# Substitutions in a minibinder directed at a RidA family protein

The starting design is a 63-residue minibinder that lays its second helix against helical and loop segments of its target, a RidA family protein from an Acidimicrobiia bacterium.

Target sequence: MSRTAVDLPLYPGFEGPYSQGAAGGGILYTSGQLPFDPEAGRIVDGPVEAQVRTCLQNIERIVVAGGSGMDCVIRCCVFARRYSDFQAVSRAYAEAFSEPYPARTFITVADLPEGVDVIIEAVAFVPESLPAQHE

Starting binder sequence: GPYVFDREAFRQGRFRLPPLPRNRKLRYAFIFLEIADMYRRAGKTEESEAALERALAYYRAAQ

Along this helix, binder Arg24, Arg27 and Glu34 form salt bridges with target Asp71, Glu60 and Arg61, respectively. Binder Tyr28, Ile31 and Phe32 gather around target Val64, while binder Ile35, Met38 and Tyr39 meet the target loop from Asp7 to Leu10. All structures and effects described here are computed, not measured. Each mutant is compared with the parent sequence, the best design up to that point.

## 1. R27D+I31D

If R27D+I31D is introduced, the predicted verdict for binding is severe impairment. In the parent, binder Arg27 pairs with target Glu60, and binder Ile31 rests against target Glu60, Arg61 and Val64. The mutant cannot be placed reliably on the target. Repulsion between the new carboxylates and target Glu60 is plausible, but neither substitution can be blamed separately. The parent is retained.

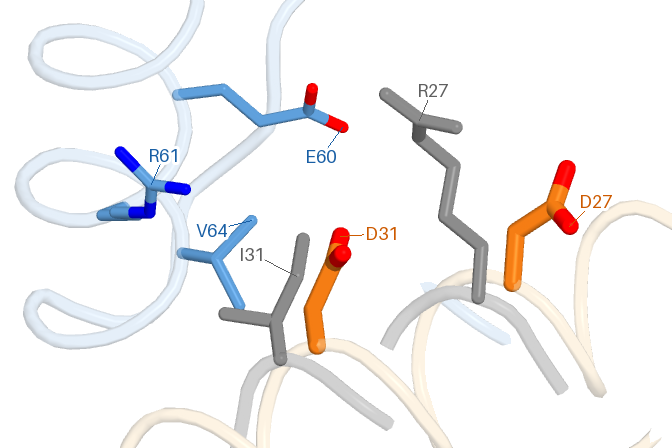
R27D+I31D beside target Glu60, Arg61 and Val64, with old side chains in gray, new ones in orange and target residues in blue. Throughout, dashed lines are the polar contacts of just the one model drawn; the text goes by what most predictions agree on, which may be fewer bonds.

## 2. E34D

The predicted effect of E34D on affinity is beneficial. Binder Asp34 keeps the salt bridge to target Arg61, although neither it nor binder Ile31 now packs against that arginine, and binder Ala42 gains contact with target Pro9. The shorter acid may hold the charge pair with less flexibility to lose. E34D is carried forward.

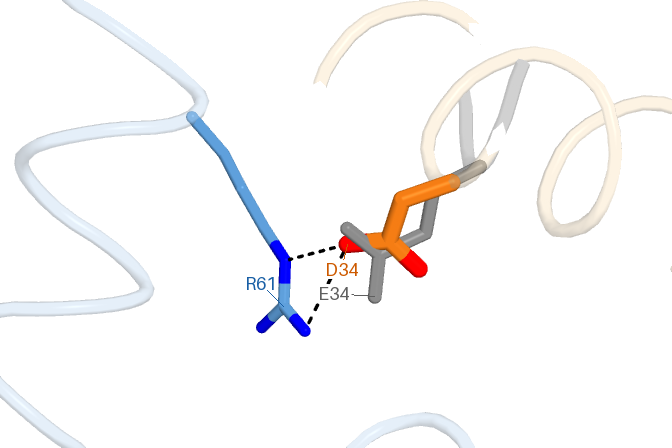
E34D beside target Arg61.

## 3. M38I+Y39F

According to the prediction, the M38I+Y39F mutant binds the target better than the parent sequence. Binder Ile38 keeps methionine's contacts with target Pro9 and Pro38 and exchanges target Leu10 for Arg61. Binder Phe39 still lies against target Leu8 and Pro9 but lacks tyrosine's hydrogen bond to the target Asp7 backbone. Elsewhere, binder Tyr28 gains a hydrogen bond to the target Ser68 backbone, and binder Ile35 reaches target Ala65.

Nonpolar fit against these loops may matter more than the lost bond, though the substitutions' shares cannot be separated. Both join the parent sequence.

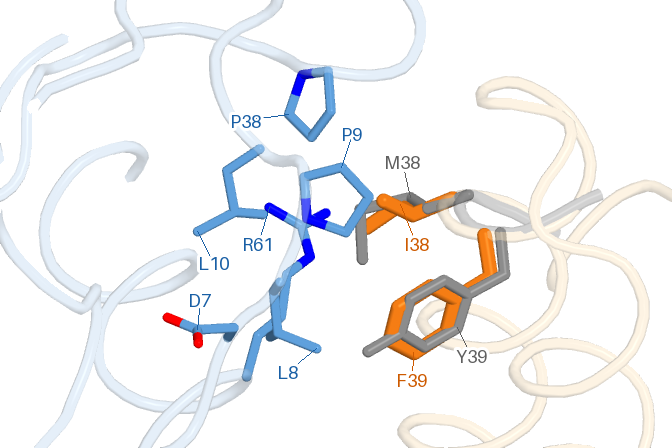
M38I+Y39F among target Asp7, Leu8, Pro9, Leu10, Pro38 and Arg61.

## 4. R27E

The R27E mutant, set against the parent sequence, is predicted to be a weaker binder. The salt bridge to target Glu60 gives way to a close approach of negative charges, which probably repel. The binder also loses its Tyr28 hydrogen bond to target Ser68, its Phe32 contact with target Ala65 and its Ile35 contact with target Leu8. Arginine stays.

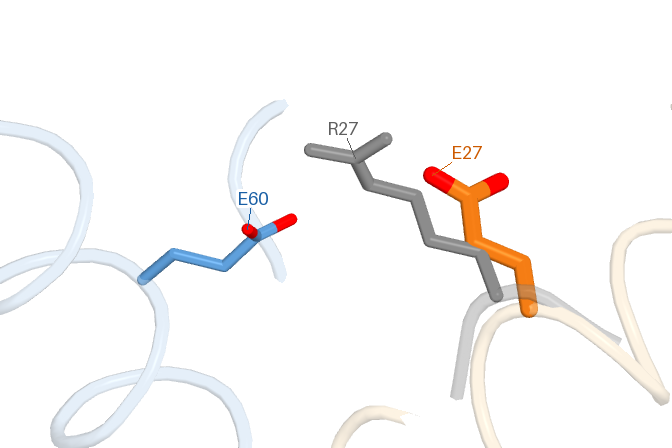
R27E opposite target Glu60.

## 5. I31Q

Where I31Q is made, the binder's modelled affinity is essentially preserved. Binder Gln31 covers target Glu60 and Val64 as isoleucine does and also touches target Arg61, while neighbouring contacts show both gains and losses. Glutamine's methylene groups apparently supply enough packing, so a neutral polar residue is tolerated here. The parent is unchanged.

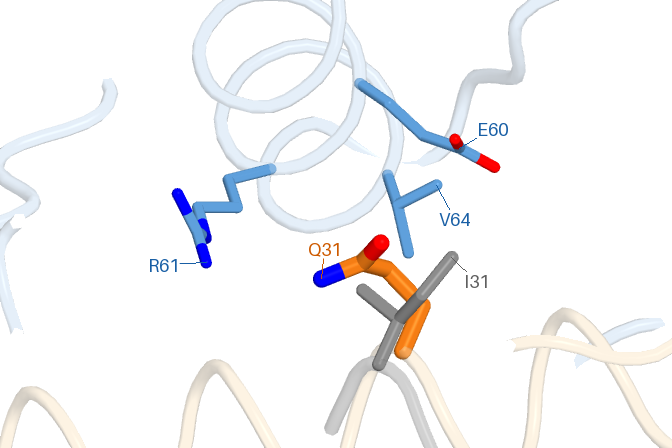
I31Q with target Glu60, Arg61 and Val64.

## 6. R27Y

If R27Y is introduced, the computed verdict for binding is no appreciable change. In place of the salt bridge, binder Tyr27 hydrogen-bonds to target Glu60 and packs against it. This suggests that a neutral donor can stand in for the positive charge, although new contacts from binder Arg24 and Lys25 to the target's C-terminal tail may also compensate. The substitution is not adopted.

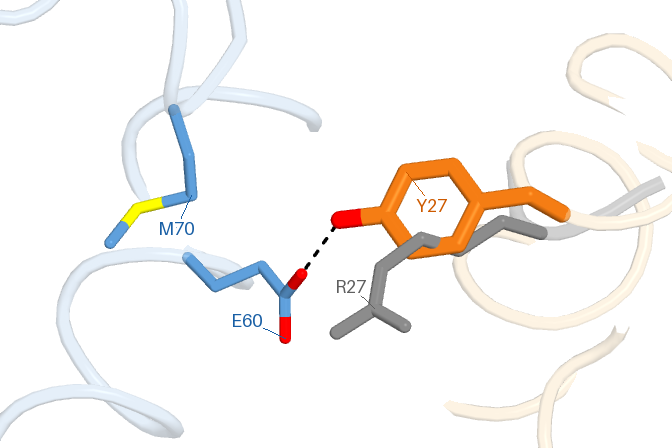
R27Y with target Glu60 and Met70.

## 7. R27M

The expected effect of R27M on affinity is detrimental. Binder Met27 gives up the salt bridge to target Glu60 and finds no lasting partner. Methionine is long and flexible like arginine but offers a carboxylate neither charge nor a donor, so length alone seems insufficient. The parent keeps arginine.

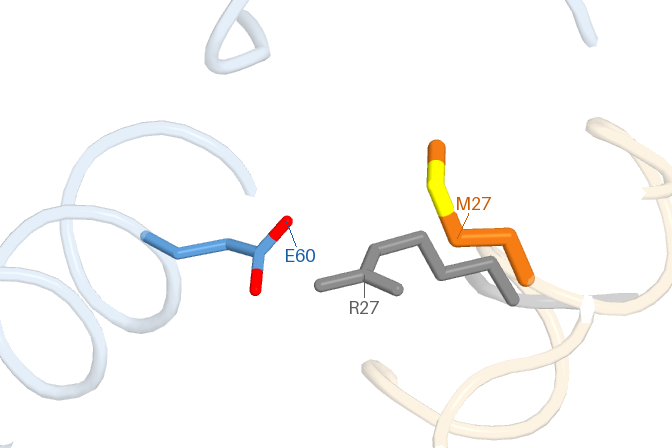
R27M near target Glu60.

## 8. I31V

According to the prediction, the I31V mutant binds much as the parent sequence does. Binder Val31 retains the contacts with target Glu60 and Val64, implying that isoleucine's extra carbon contributes little. With no advantage to the change, isoleucine remains.

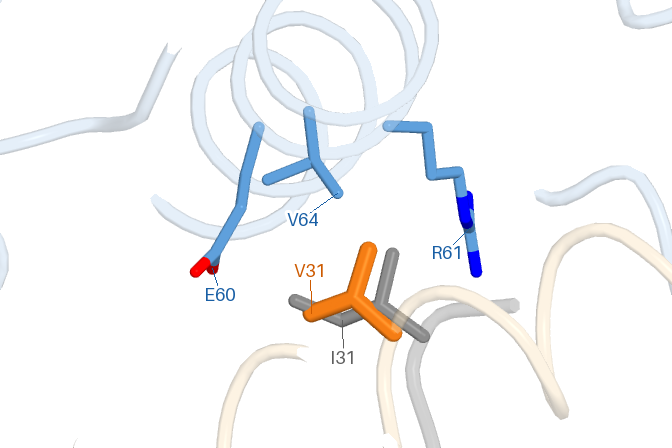
I31V with target Glu60, Arg61 and Val64.

## 9. R54K

Set against the parent sequence, the R54K mutant is modelled as an equivalent binder. Binder Arg54, on the third helix, only grazes target Glu135, and lysine makes no persistent contact. A charge-conserving exchange at the margin presumably has little to disturb. It is not carried forward.

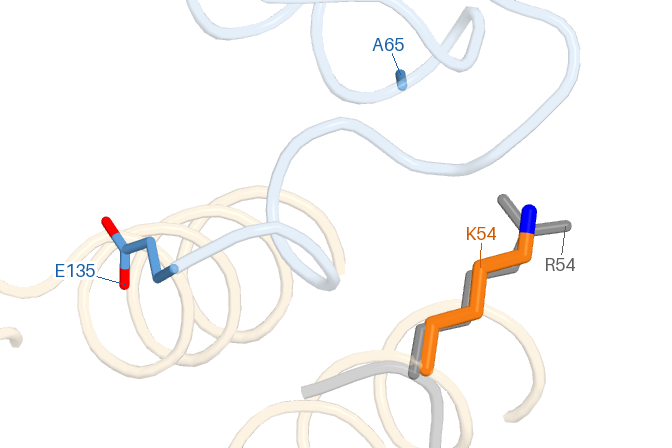
R54K with target Ala65 and Glu135.

## 10. D34Y

Where D34Y is made, predicted affinity falls sharply. Binder Tyr34 lies against target Arg61 but cannot reproduce aspartate's salt bridge, and binder Tyr28 loses its hydrogen bond to target Ser68. Added packing by binder Ile38 and Phe39 on the target's N-terminal loop does not rescue the mutant. The position appears to need negative charge more than contact area, and aspartate is kept.

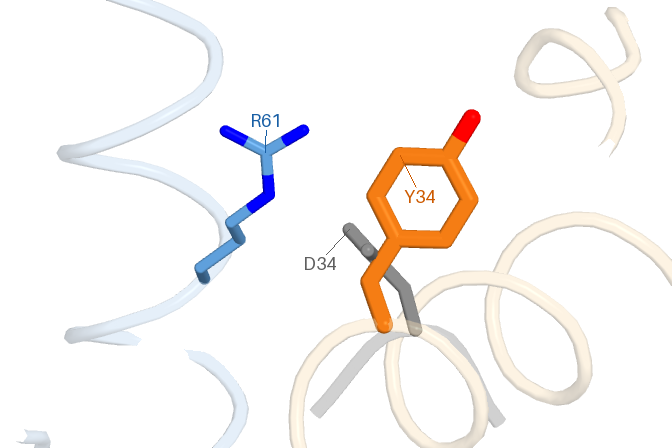
D34Y beside target Arg61.

## 11. R27N

If R27N is introduced, binding is predicted to be impaired. The salt bridge to target Glu60 disappears, and binder Asn27 holds no stable contact. Asparagine can donate hydrogen bonds but is probably too short to deliver one where arginine and tyrosine do. The parent stands.

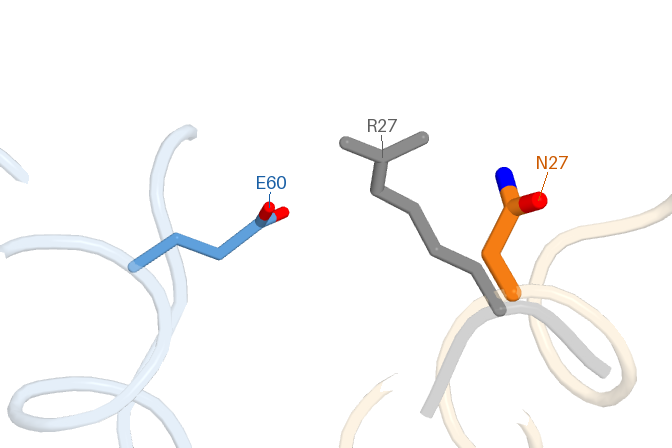
R27N opposite target Glu60.

## 12. I31D

The computed effect of I31D alone on affinity is detrimental. Binder Asp31 still touches target Glu60 and Val64, but it brings negative charge close to the glutamate. Since both the smaller valine and the polar glutamine are tolerated, charge is the likeliest cause. Isoleucine is retained.

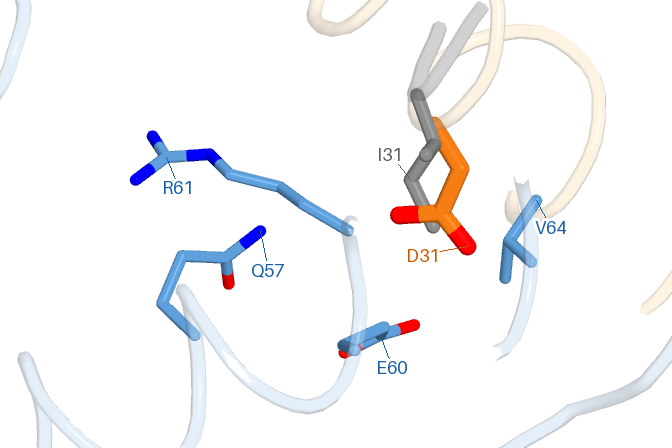
I31D among target Gln57, Glu60, Arg61 and Val64.

## 13. Y28N

According to the prediction, the Y28N mutant binds about as well as the parent sequence. Binder Asn28 maintains contact with target Val64 but loses the hydrogen bond to the target Ser68 backbone. Neither that bond nor the ring seems essential, which cautions against blaming the bond's loss for other outcomes. Tyrosine remains in the parent.

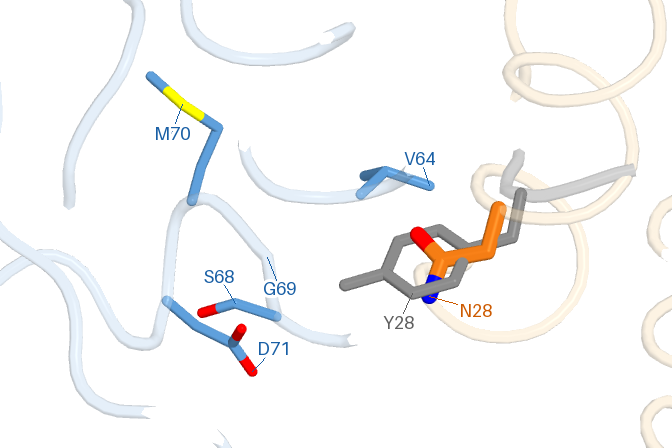
Y28N with target Val64, Ser68, Gly69, Met70 and Asp71.

## 14. R7L

The R7L mutant, set against the parent sequence, is predicted to be a stronger binder. Position 7 lies on the binder's first helix, where neither arginine nor leucine consistently touches the target, so the contacts do not explain the gain. R7L is carried forward.

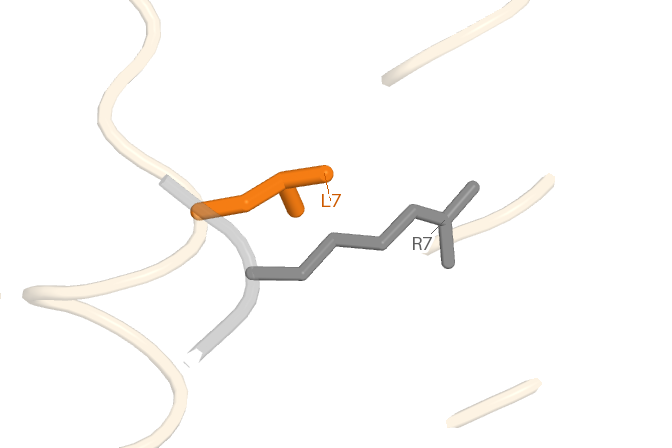
R7L, with no target residue near enough to be drawn.

## 15. R27H

Where R27H is made, affinity is expected to hold roughly steady. Binder His27 replaces the salt bridge with a hydrogen bond and packing against target Glu60. It thus resembles tyrosine, supporting the inference that a polar link to this acid matters more than formal charge. The parent is unchanged.

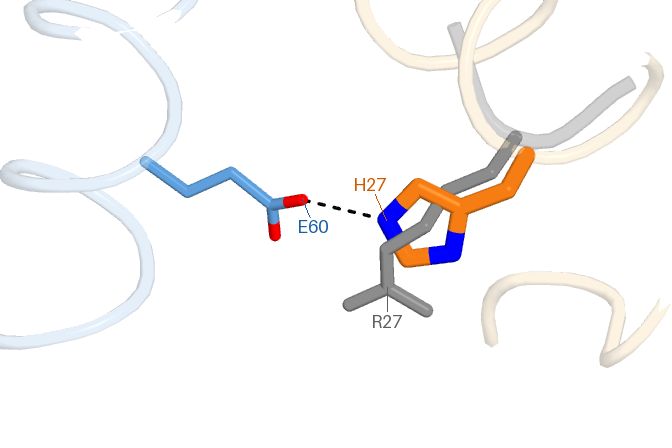
R27H beside target Glu60.

## 16. Y58K

If Y58K is introduced, the predicted verdict for binding is impairment. Binder Tyr58, on the third helix, rests on target Ala132, whereas lysine has no regular partner. New contacts from binder Tyr28 to target Asp71 and from binder Arg41 to target Glu39 do not offset the change. The ring may provide a useful surface for the target's tail, and it is retained.

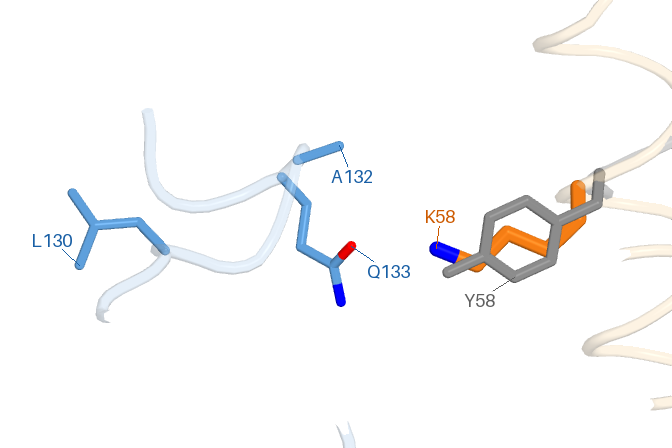
Y58K with target Leu130, Ala132 and Gln133.

## The resulting design and the target's preferences

The best design overall carries R7L+E34D+M38I+Y39F. It is predicted to bind far better than the starting design, and its interface is modelled with confidence.

Final binder sequence: GPYVFDLEAFRQGRFRLPPLPRNRKLRYAFIFLDIADIFRRAGKTEESEAALERALAYYRAAQ

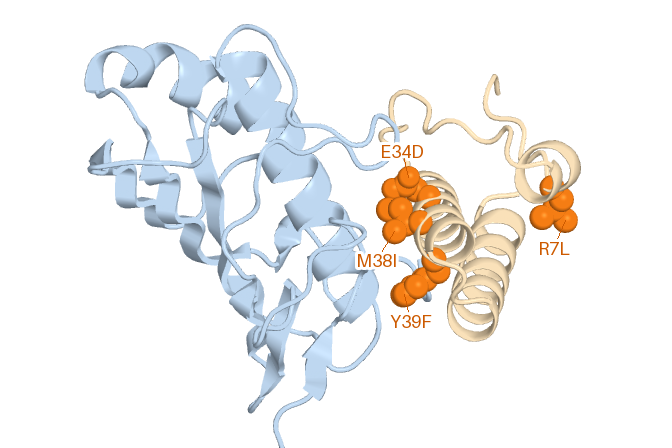
The final complex, with the target in pale blue, the binder in pale orange and the side chains of R7L+E34D+M38I+Y39F as orange spheres.

The predictions favor a binder helix that complements the target's charges and covers the nonpolar surface beside them. Opposite target Arg61, binder position 34 does best with aspartate, less well with glutamate and poorly with tyrosine. Opposite target Glu60, binder position 27 needs a donor that reaches the acid: arginine, tyrosine or histidine. Around target Val64, the binder has more latitude, accepting isoleucine, valine or glutamine at 31 and tyrosine or asparagine at 28.

Against target Leu8, Pro9 and Pro38, the predictions favor the nonpolar binder pair Ile38 and Phe39. They also prefer tyrosine to lysine at binder position 58 and, for no evident reason, leucine to arginine at 7. Binder Arg24, Phe32 and Ile35 take part in the interface as well, but their requirements are untested. The changes to avoid in the binder are acids at 27 or 31, side chains at 27 that fail to engage target Glu60, and a bulky neutral ring in place of the acid at 34.